# Reshaping a nanobody against a restriction endonuclease

The target, a restriction endonuclease from unclassified Eubacteriales, or possibly one domain of it: MDGREFERFCAMLLQKNGFTKVQLTQASGDQGVDILAEKGGVQYAIQCKCYSSDLGNTPVQEVNAGRMIYGRHVGVVMTNRYFTRGAKEAAAQTNVLLWDRDTMKDFMRNI

The starting nanobody, our binder: QVQLVESGGGLVQAGGSLRLSCAASGSISVLSRMGWYRQAPGKQRELVAAIAYLDFTKYADSVKGRFTISRDNAKNTVYLQMNSLKPGDTAVYYCNLKVIGAEGDIDYWGQGTQVTVSS

Structure prediction before any mutation:
């Protein structure tokens, strides 16, 4: 699975769902952030993960740190998989949203 | 330029099965969706099934559980397995490739293949 392909796909989904100023960061991910975007005055820093297993709390911690470096209101971990209980607990304590495969499926309705 | 070549249509009795194939020529972007639409006489063309990047799929309610869409990325080919066919599935089935873009989508269509389900 090519992580850059997944990031481009995610960026396209955001554009089709009313997000603006959608920008991919450098190819290797910069400060745990792959995409910058805005919607309704809210500024997002998004980490994209395309793996074969469910995601734990590490991506949540990474994007929260990265969103602060980028000066963004909200961090997001966006994945084609699902999140563990630990990831959900970590996100609940931070300004990080978790967009799992079901969320991506909802975004696909506009395609 | 992309061309779509459909095959697998035909006449089948109710309860039977058919498998449609659609081969796409040229390079297919990850920012694309392939699938099938169908059009019966006097009806509008309707989406039957679609498959996108990472095997995200969509089905019409009328075919859910009976039809399965799949893809062979090495061959740039999508398949529609149609089981438990009903006379109401009779239609021309069109392969579709939708190239998704921020400034608008581009749709490519096949020539259509007839599926006829007799009672």
């Amino acid at each position: 699975m090519d992580g850059r392909e997944f990031e481009r796909f995610c960026a396209m989904l955001l554009q089709k769902n009313g997000f603006t100023k959608v920008q991919l960061t450098q190819a290797s991910g910069d400060q745990g952030v792959d995409i910058l975007a805005e919607k309704g005055g809210v500024q997002y820093a998004i980490q994209c993960k395309c793996y074969s297993s469910d995601l734990g709390n590490t991506p949540v911690q990474e994007v929260n740190a990265g969103r602060m470096i980028y000066g963004r209101h909200v961090g997001v971990v966006m994945t084609n998989r699902y999140f563990t209980r630990g990831a959900k607990e970590a996100a609940a304590q931070t300004n990080v949203l978790l967009w799992d495969r079901d969320t991506m499926k909802d975004f696909m309705r506009n395609i | 330029q992309v061309q779509l070549v459909e095959s697998g249509g035909g006449l089948v009795q109710a309860g039977g099965s058919l498998r449609l194939s659609c081969a796409a020529s040229g390079s297919i972007s990850v920012l694309s969706r392939m699938g099938w639409y169908r059009q019966a006489p006097g009806k509008q063309r309707e989406l039957v099934a679609a498959i996108a990047y990472l095997d995200f799929t969509k089905y019409a309610d009328s075919v859910k559980g009976r039809f399965t869409i799949s893809r062979d990325n090495a061959k740039n080919t999508v398949y529609l397995q149609m089981n438990s066919l009903k006379p109401g599935d009779t239609a021309v089935y069109y392969c579709n490739l939708k190239v998704i873009g921020a400034e608008g989508d581009i749709d490519y269509w096949g020539q259509g293949t007839q599926v006829t389900v007799s009672s």

The site is mostly helical. The target offers hydrophobic F6, F9, M12, M104 and M108, charged E5, R8, K16, R101 and K105, and loop residues including M1, N80 and I111. All three binder CDRs reach it, and we number each chain sequentially.

Every structure and binding outcome here comes from a prediction model, not from measurement. Each candidate makes substitutions in the incumbent, the best binder so far, and is compared with it.

## A52->I + Y53->F

We begin in CDR2, where A52 only grazes the target's M108 and Y53 lies against its E5, F6 and F9. The candidate scores above the starting design and becomes the incumbent. I52 now packs against target F9 and M108, F53 meets M1 and F9, and the binder's D55 gains a salt bridge to target R101. Added hydrophobic surface probably helps, though the substitutions share the credit.

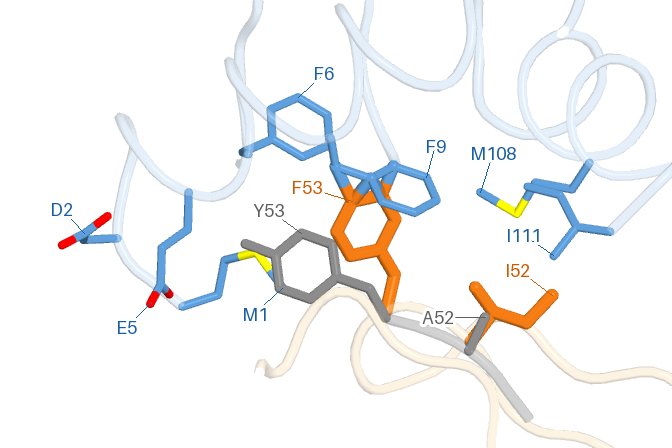
A52->I + Y53->F near target F6, F9 and M108, with old side chains gray, new ones orange and target residues blue. The close-ups each come from a single predicted structure, whose polar contacts are dashed; only those that persist from model to model count as bonds in the text.

## F53->Q + G101->Q

F53 rests on the target's M1 and F9, while G101, in CDR3, hydrogen-bonds to its K16 through the backbone. By the model, this pair is far less likely to bind, and no reliable pose emerges. Losing the ring may be responsible, or losing glycine's flexibility.

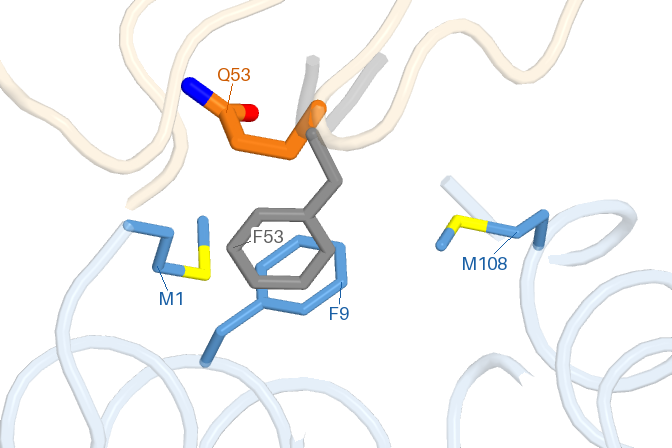
F53->Q beside target M1, F9 and M108.

## L31->I

In CDR1, L31 touches the target's F9. Isoleucine scores above it, and we keep it. I31 spans target R8, F9 and M12, and the binder's I52 picks up I111. The residues are equal in size, so earlier branching presumably fits this helix better.

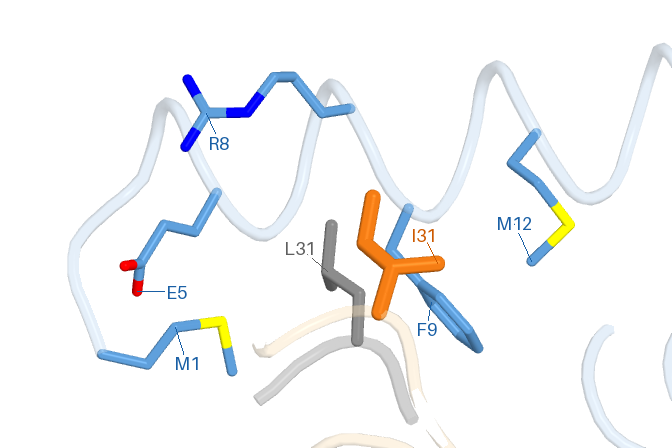
L31->I beside target R8, F9 and M12.

## I31->Q + L54->S + K58->M + G101->W

I31 holds that helix patch, and L54 touches the target's M1. K58 hydrogen-bonds to the target backbone at M108, R109 and I111, and G101 bonds to K16. The candidate falls far below the incumbent, without a trustworthy pose. Two hydrophobic side chains turn polar and a hydrogen-bond donor disappears, but we cannot single out a cause.

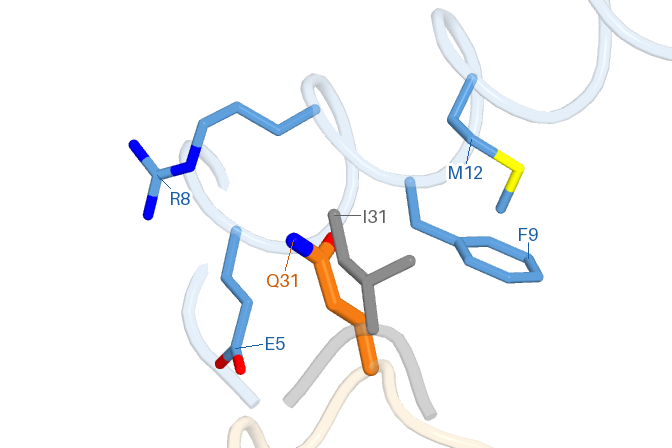
I31->Q beside target R8, F9 and M12.

## V30->D + I31->M + F56->I + K58->V

V30 touches the target's E5, while I31 and K58 sit as before. F56, in CDR2, nestles among target N80, R101, M104, K105 and M108. Binding becomes much less likely by the model, which settles on no arrangement. Aspartate might repel E5, though any of these substitutions could contribute.

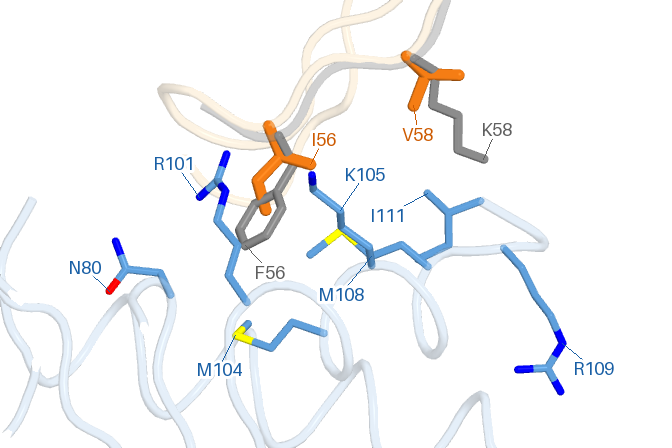
F56->I + K58->V laid onto the incumbent's pose, near target M104, M108 and I111.

## F56->I

Now only F56 changes, in that same pocket. This too scores far below the incumbent, with no dependable pose, so it could by itself account for the previous result. Hydrophobicity is apparently insufficient: the pocket seems to need a broad, flat ring.

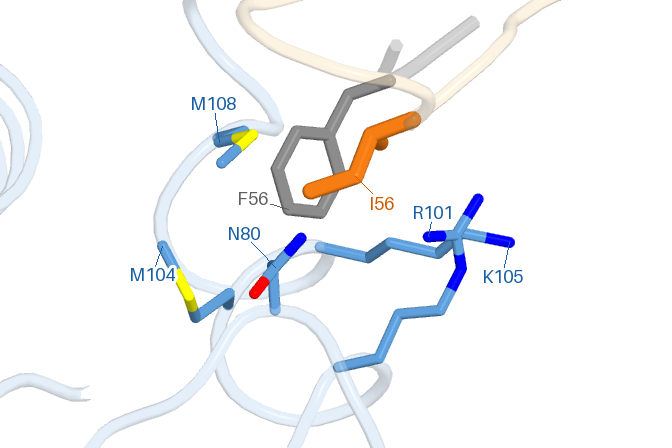
F56->I among target N80, R101, M104, K105 and M108.

## F56->Y + D105->W

Here the pocket phenylalanine changes along with CDR3's D105, which forms a salt bridge with the target's K16. The model rates the candidate less likely to bind. The pose moves: Y56 touches target K105, M108 and R109, W105 lands on F9 and M12, and the binder's I31 leaves R8 and M12. The new packing apparently cannot repay what is lost.

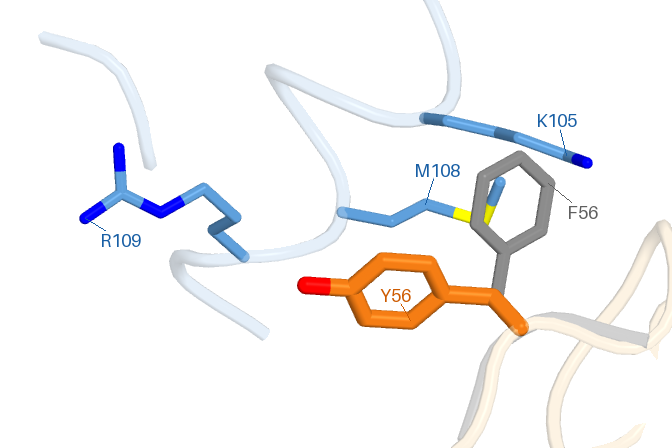
F56->Y near target K105, M108 and R109, with the old binder laid onto the new pose.

## D105->Y

This time D105, the partner of target K16, changes alone. The result is far below the incumbent. Again the binder shifts, the new ring settles on target F9 and M12, and I31 loses R8 and M12. Both aromatics seem to compete for I31's patch while sacrificing the salt bridge.

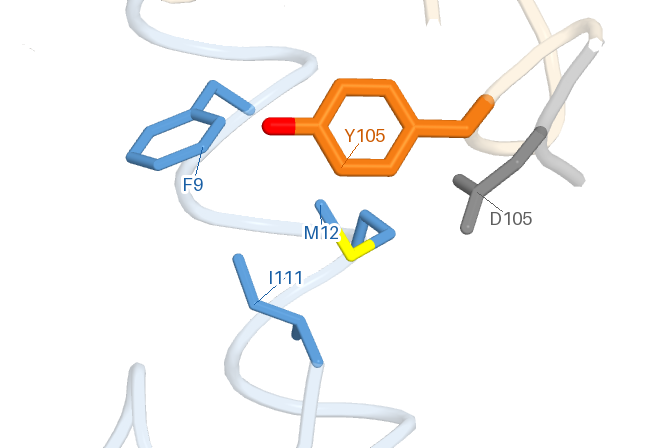
D105->Y near target F9, M12 and I111, with the old binder laid onto the new pose.

## I100->L

CDR3's I100 packs against the target's M12 and I111. With leucine, the design is more likely to bind by the model, and it becomes the incumbent. L100 touches the same residues, so the contacts do not explain the gain.

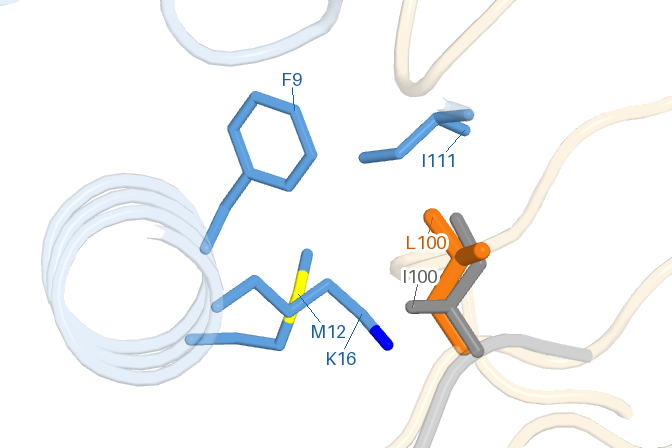
I100->L beside target M12 and I111.

## G101->F + A102->Y

G101 has its backbone bond to the target's K16, and A102 touches Q15. The candidate scores below the incumbent. Both contacts survive, and the rings find no additional partners. They may strain the loop, but the contacts leave the reason open.

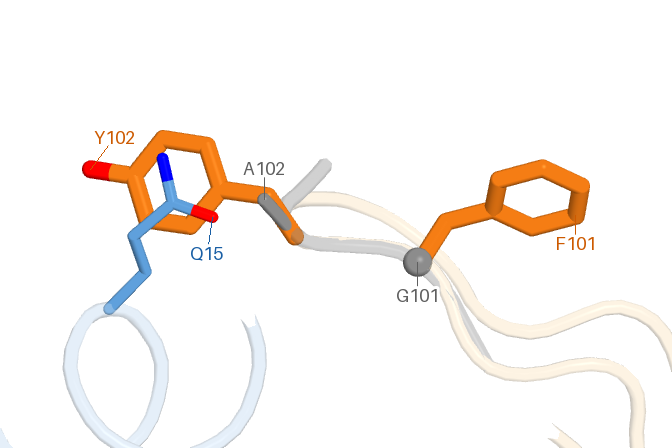
G101->F + A102->Y near target Q15.

## R33->K + I52->T

R33, in CDR1, leans on the target's I111, and I52 touches its F9, M108 and I111. By the model, these substitutions make binding less likely. The binder shifts, K33 has no lasting contact, and T52 retains only M108. Smaller side chains probably leave this hydrophobic patch underfilled.

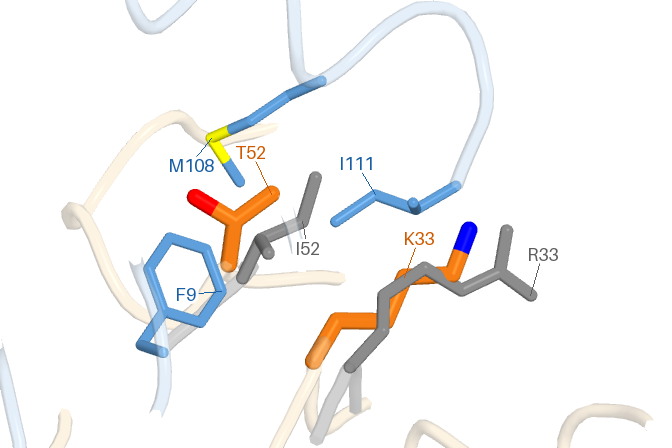
R33->K + I52->T near target F9, M108 and I111.

## D55->I

D55 holds the target's R101 by both a salt bridge and a backbone hydrogen bond. Isoleucine scores about level, so the incumbent stays. I55 keeps the backbone bond and packs against target M1 and N80, which perhaps offsets the lost charge pair.

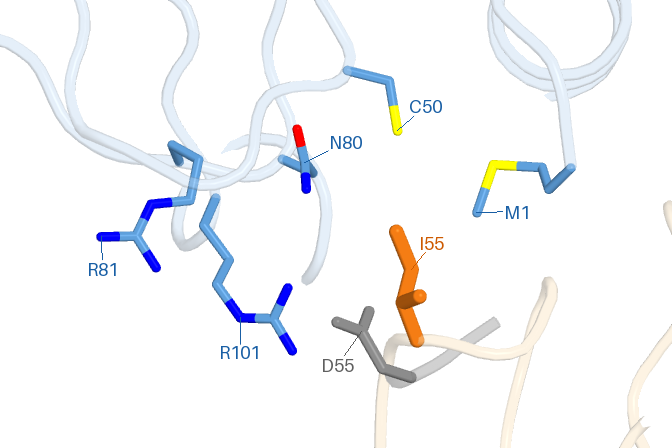
D55->I beside target M1, N80 and R101.

## D55->E + D105->P

Both aspartates form salt bridges, D55 to the target's R101 and D105 to its K16. This candidate is far less likely to bind by the model, and its placement is uncertain. Since position 55 tolerates isoleucine, suspicion falls on proline, which removes a charge and constrains the backbone, but neither substitution is tested alone.

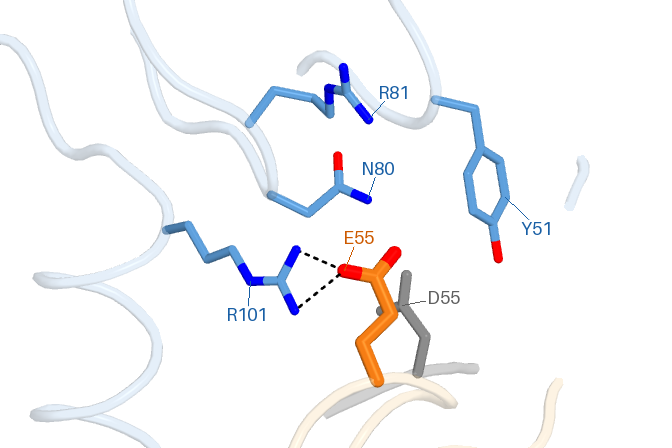
D55->E beside target N80 and R101.

## L54->R

L54 now lies against the target's M1 and Y51. Arginine leaves the prediction essentially unchanged, and we retain the incumbent. R54 keeps M1 and forms a salt bridge with target E5, while Y51 is released and the binder's A102 loses Q15. Gains and losses seem to cancel.

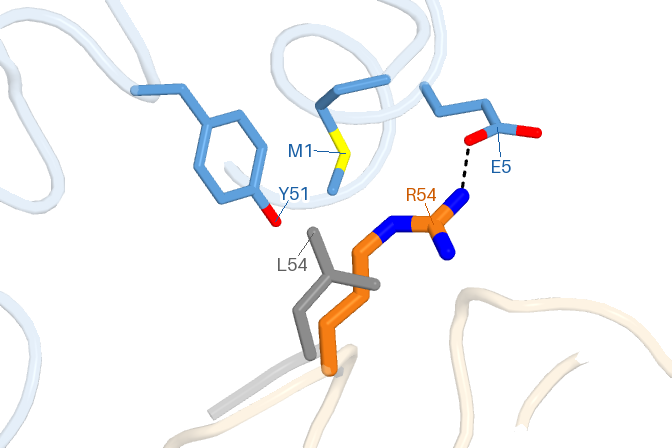
L54->R beside target M1, E5 and Y51.

## F53->Y

In the incumbent, F53 covers the target's M1, E5, F6 and F9. Restoring tyrosine scores below it. Y53 adds hydrogen bonds to target E5 and the F6 backbone but leaves M1, while the binder's I52 loses I111 and D55 loses both links to R101. Accommodating the hydroxyl probably displaces the loop, so extra hydrogen bonds need not help.

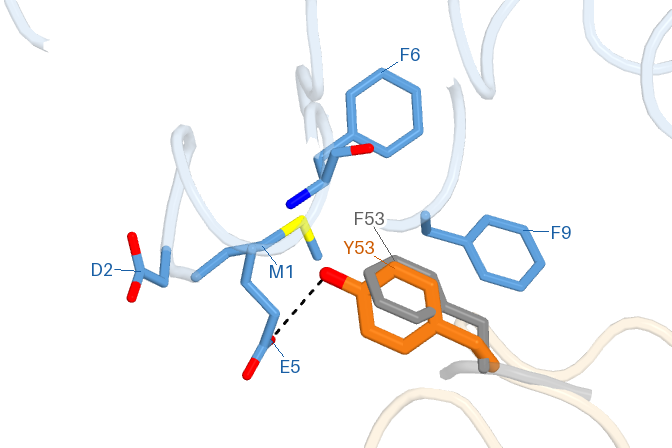
F53->Y beside target M1, E5, F6 and F9.

## F56->Y

We return to F56, lodged among the target's N80, R101, M104, K105 and M108. Tyrosine alone drops the candidate far below the incumbent. Y56 retains only K105 and M108, and the binder's D55 again releases R101. With the isoleucine result, this suggests a pocket that wants a ring but cannot accommodate a hydroxyl.

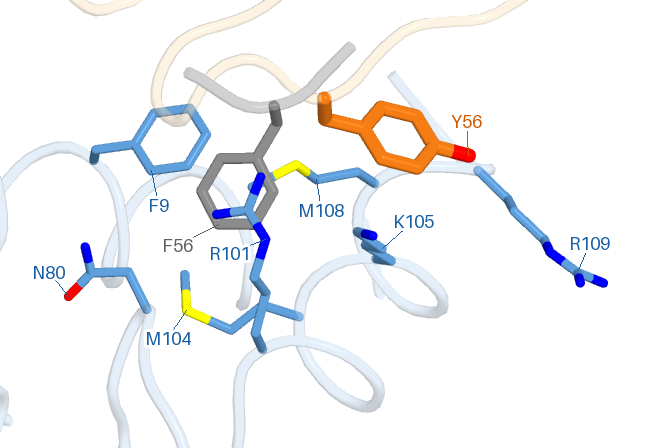
F56->Y near target R101, M104, K105 and M108.

## L54->R + D55->I + T57->E + A102->I

L54 touches the target's M1 and Y51, D55 pairs with its R101, T57 makes no consistent contact, and A102 meets Q15. Together, the substitutions score above the incumbent, and all are kept. R54 touches target M1, I55 packs on N80 and keeps the backbone bond, and E57 takes over the salt bridge to R101. I102 covers M12 and Q15. The first two substitutions were neutral separately, so the gain may come from E57, I102 or the combination.

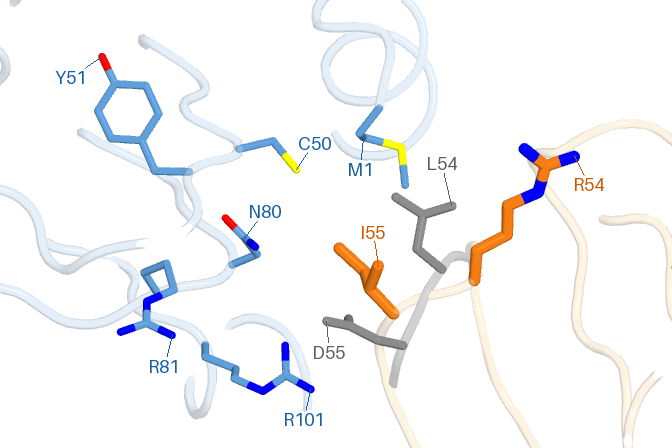
L54->R + D55->I near target M1, N80 and R101.

## What this target wants

The best design overall: QVQLVESGGGLVQAGGSLRLSCAASGSISVISRMGWYRQAPGKQRELVAAIIFRIFEKYADSVKGRFTISRDNAKNTVYLQMNSLKPGDTAVYYCNLKVLGIEGDIDYWGQGTQVTVSS

It carries A52->I + Y53->F + L31->I + I100->L + L54->R + D55->I + T57->E + A102->I. By the model, it is far more likely to bind than the start, and its interface is confidently predicted.

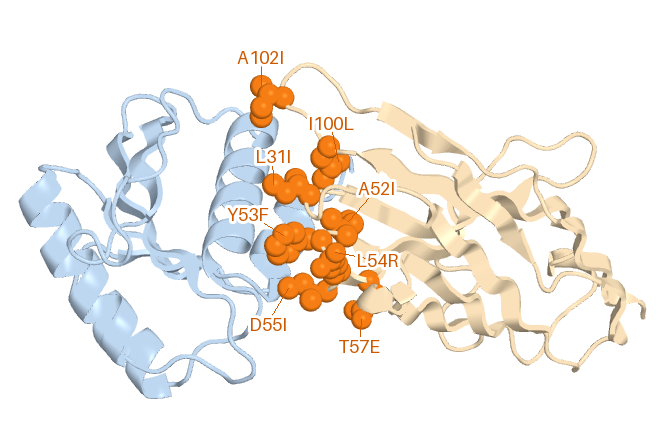
The whole final complex, target pale blue and binder pale orange, with side chains that differ from the start as orange spheres.

The predictions favor a hydrophobic center. Binder positions 53 and 56 prefer phenylalanine, one against the target's F6 and F9, the other in the pocket by M104 and M108. Isoleucines at 31 and 52 cover the target's F9, with L100 and I102 extending the packing toward I111 and M12.

Around that center, the favored design pairs binder acids with target bases: D105 with K16, and E57 with R101. It also keeps K58 bonded to the target's terminal backbone and glycine at 101, although neither is tested alone. Positions 54 and 55 allow more variety.

The predictions argue against hydroxyls on either phenylalanine, isoleucine at 56, aromatics at 105, and shrinking positions 33 and 52 together.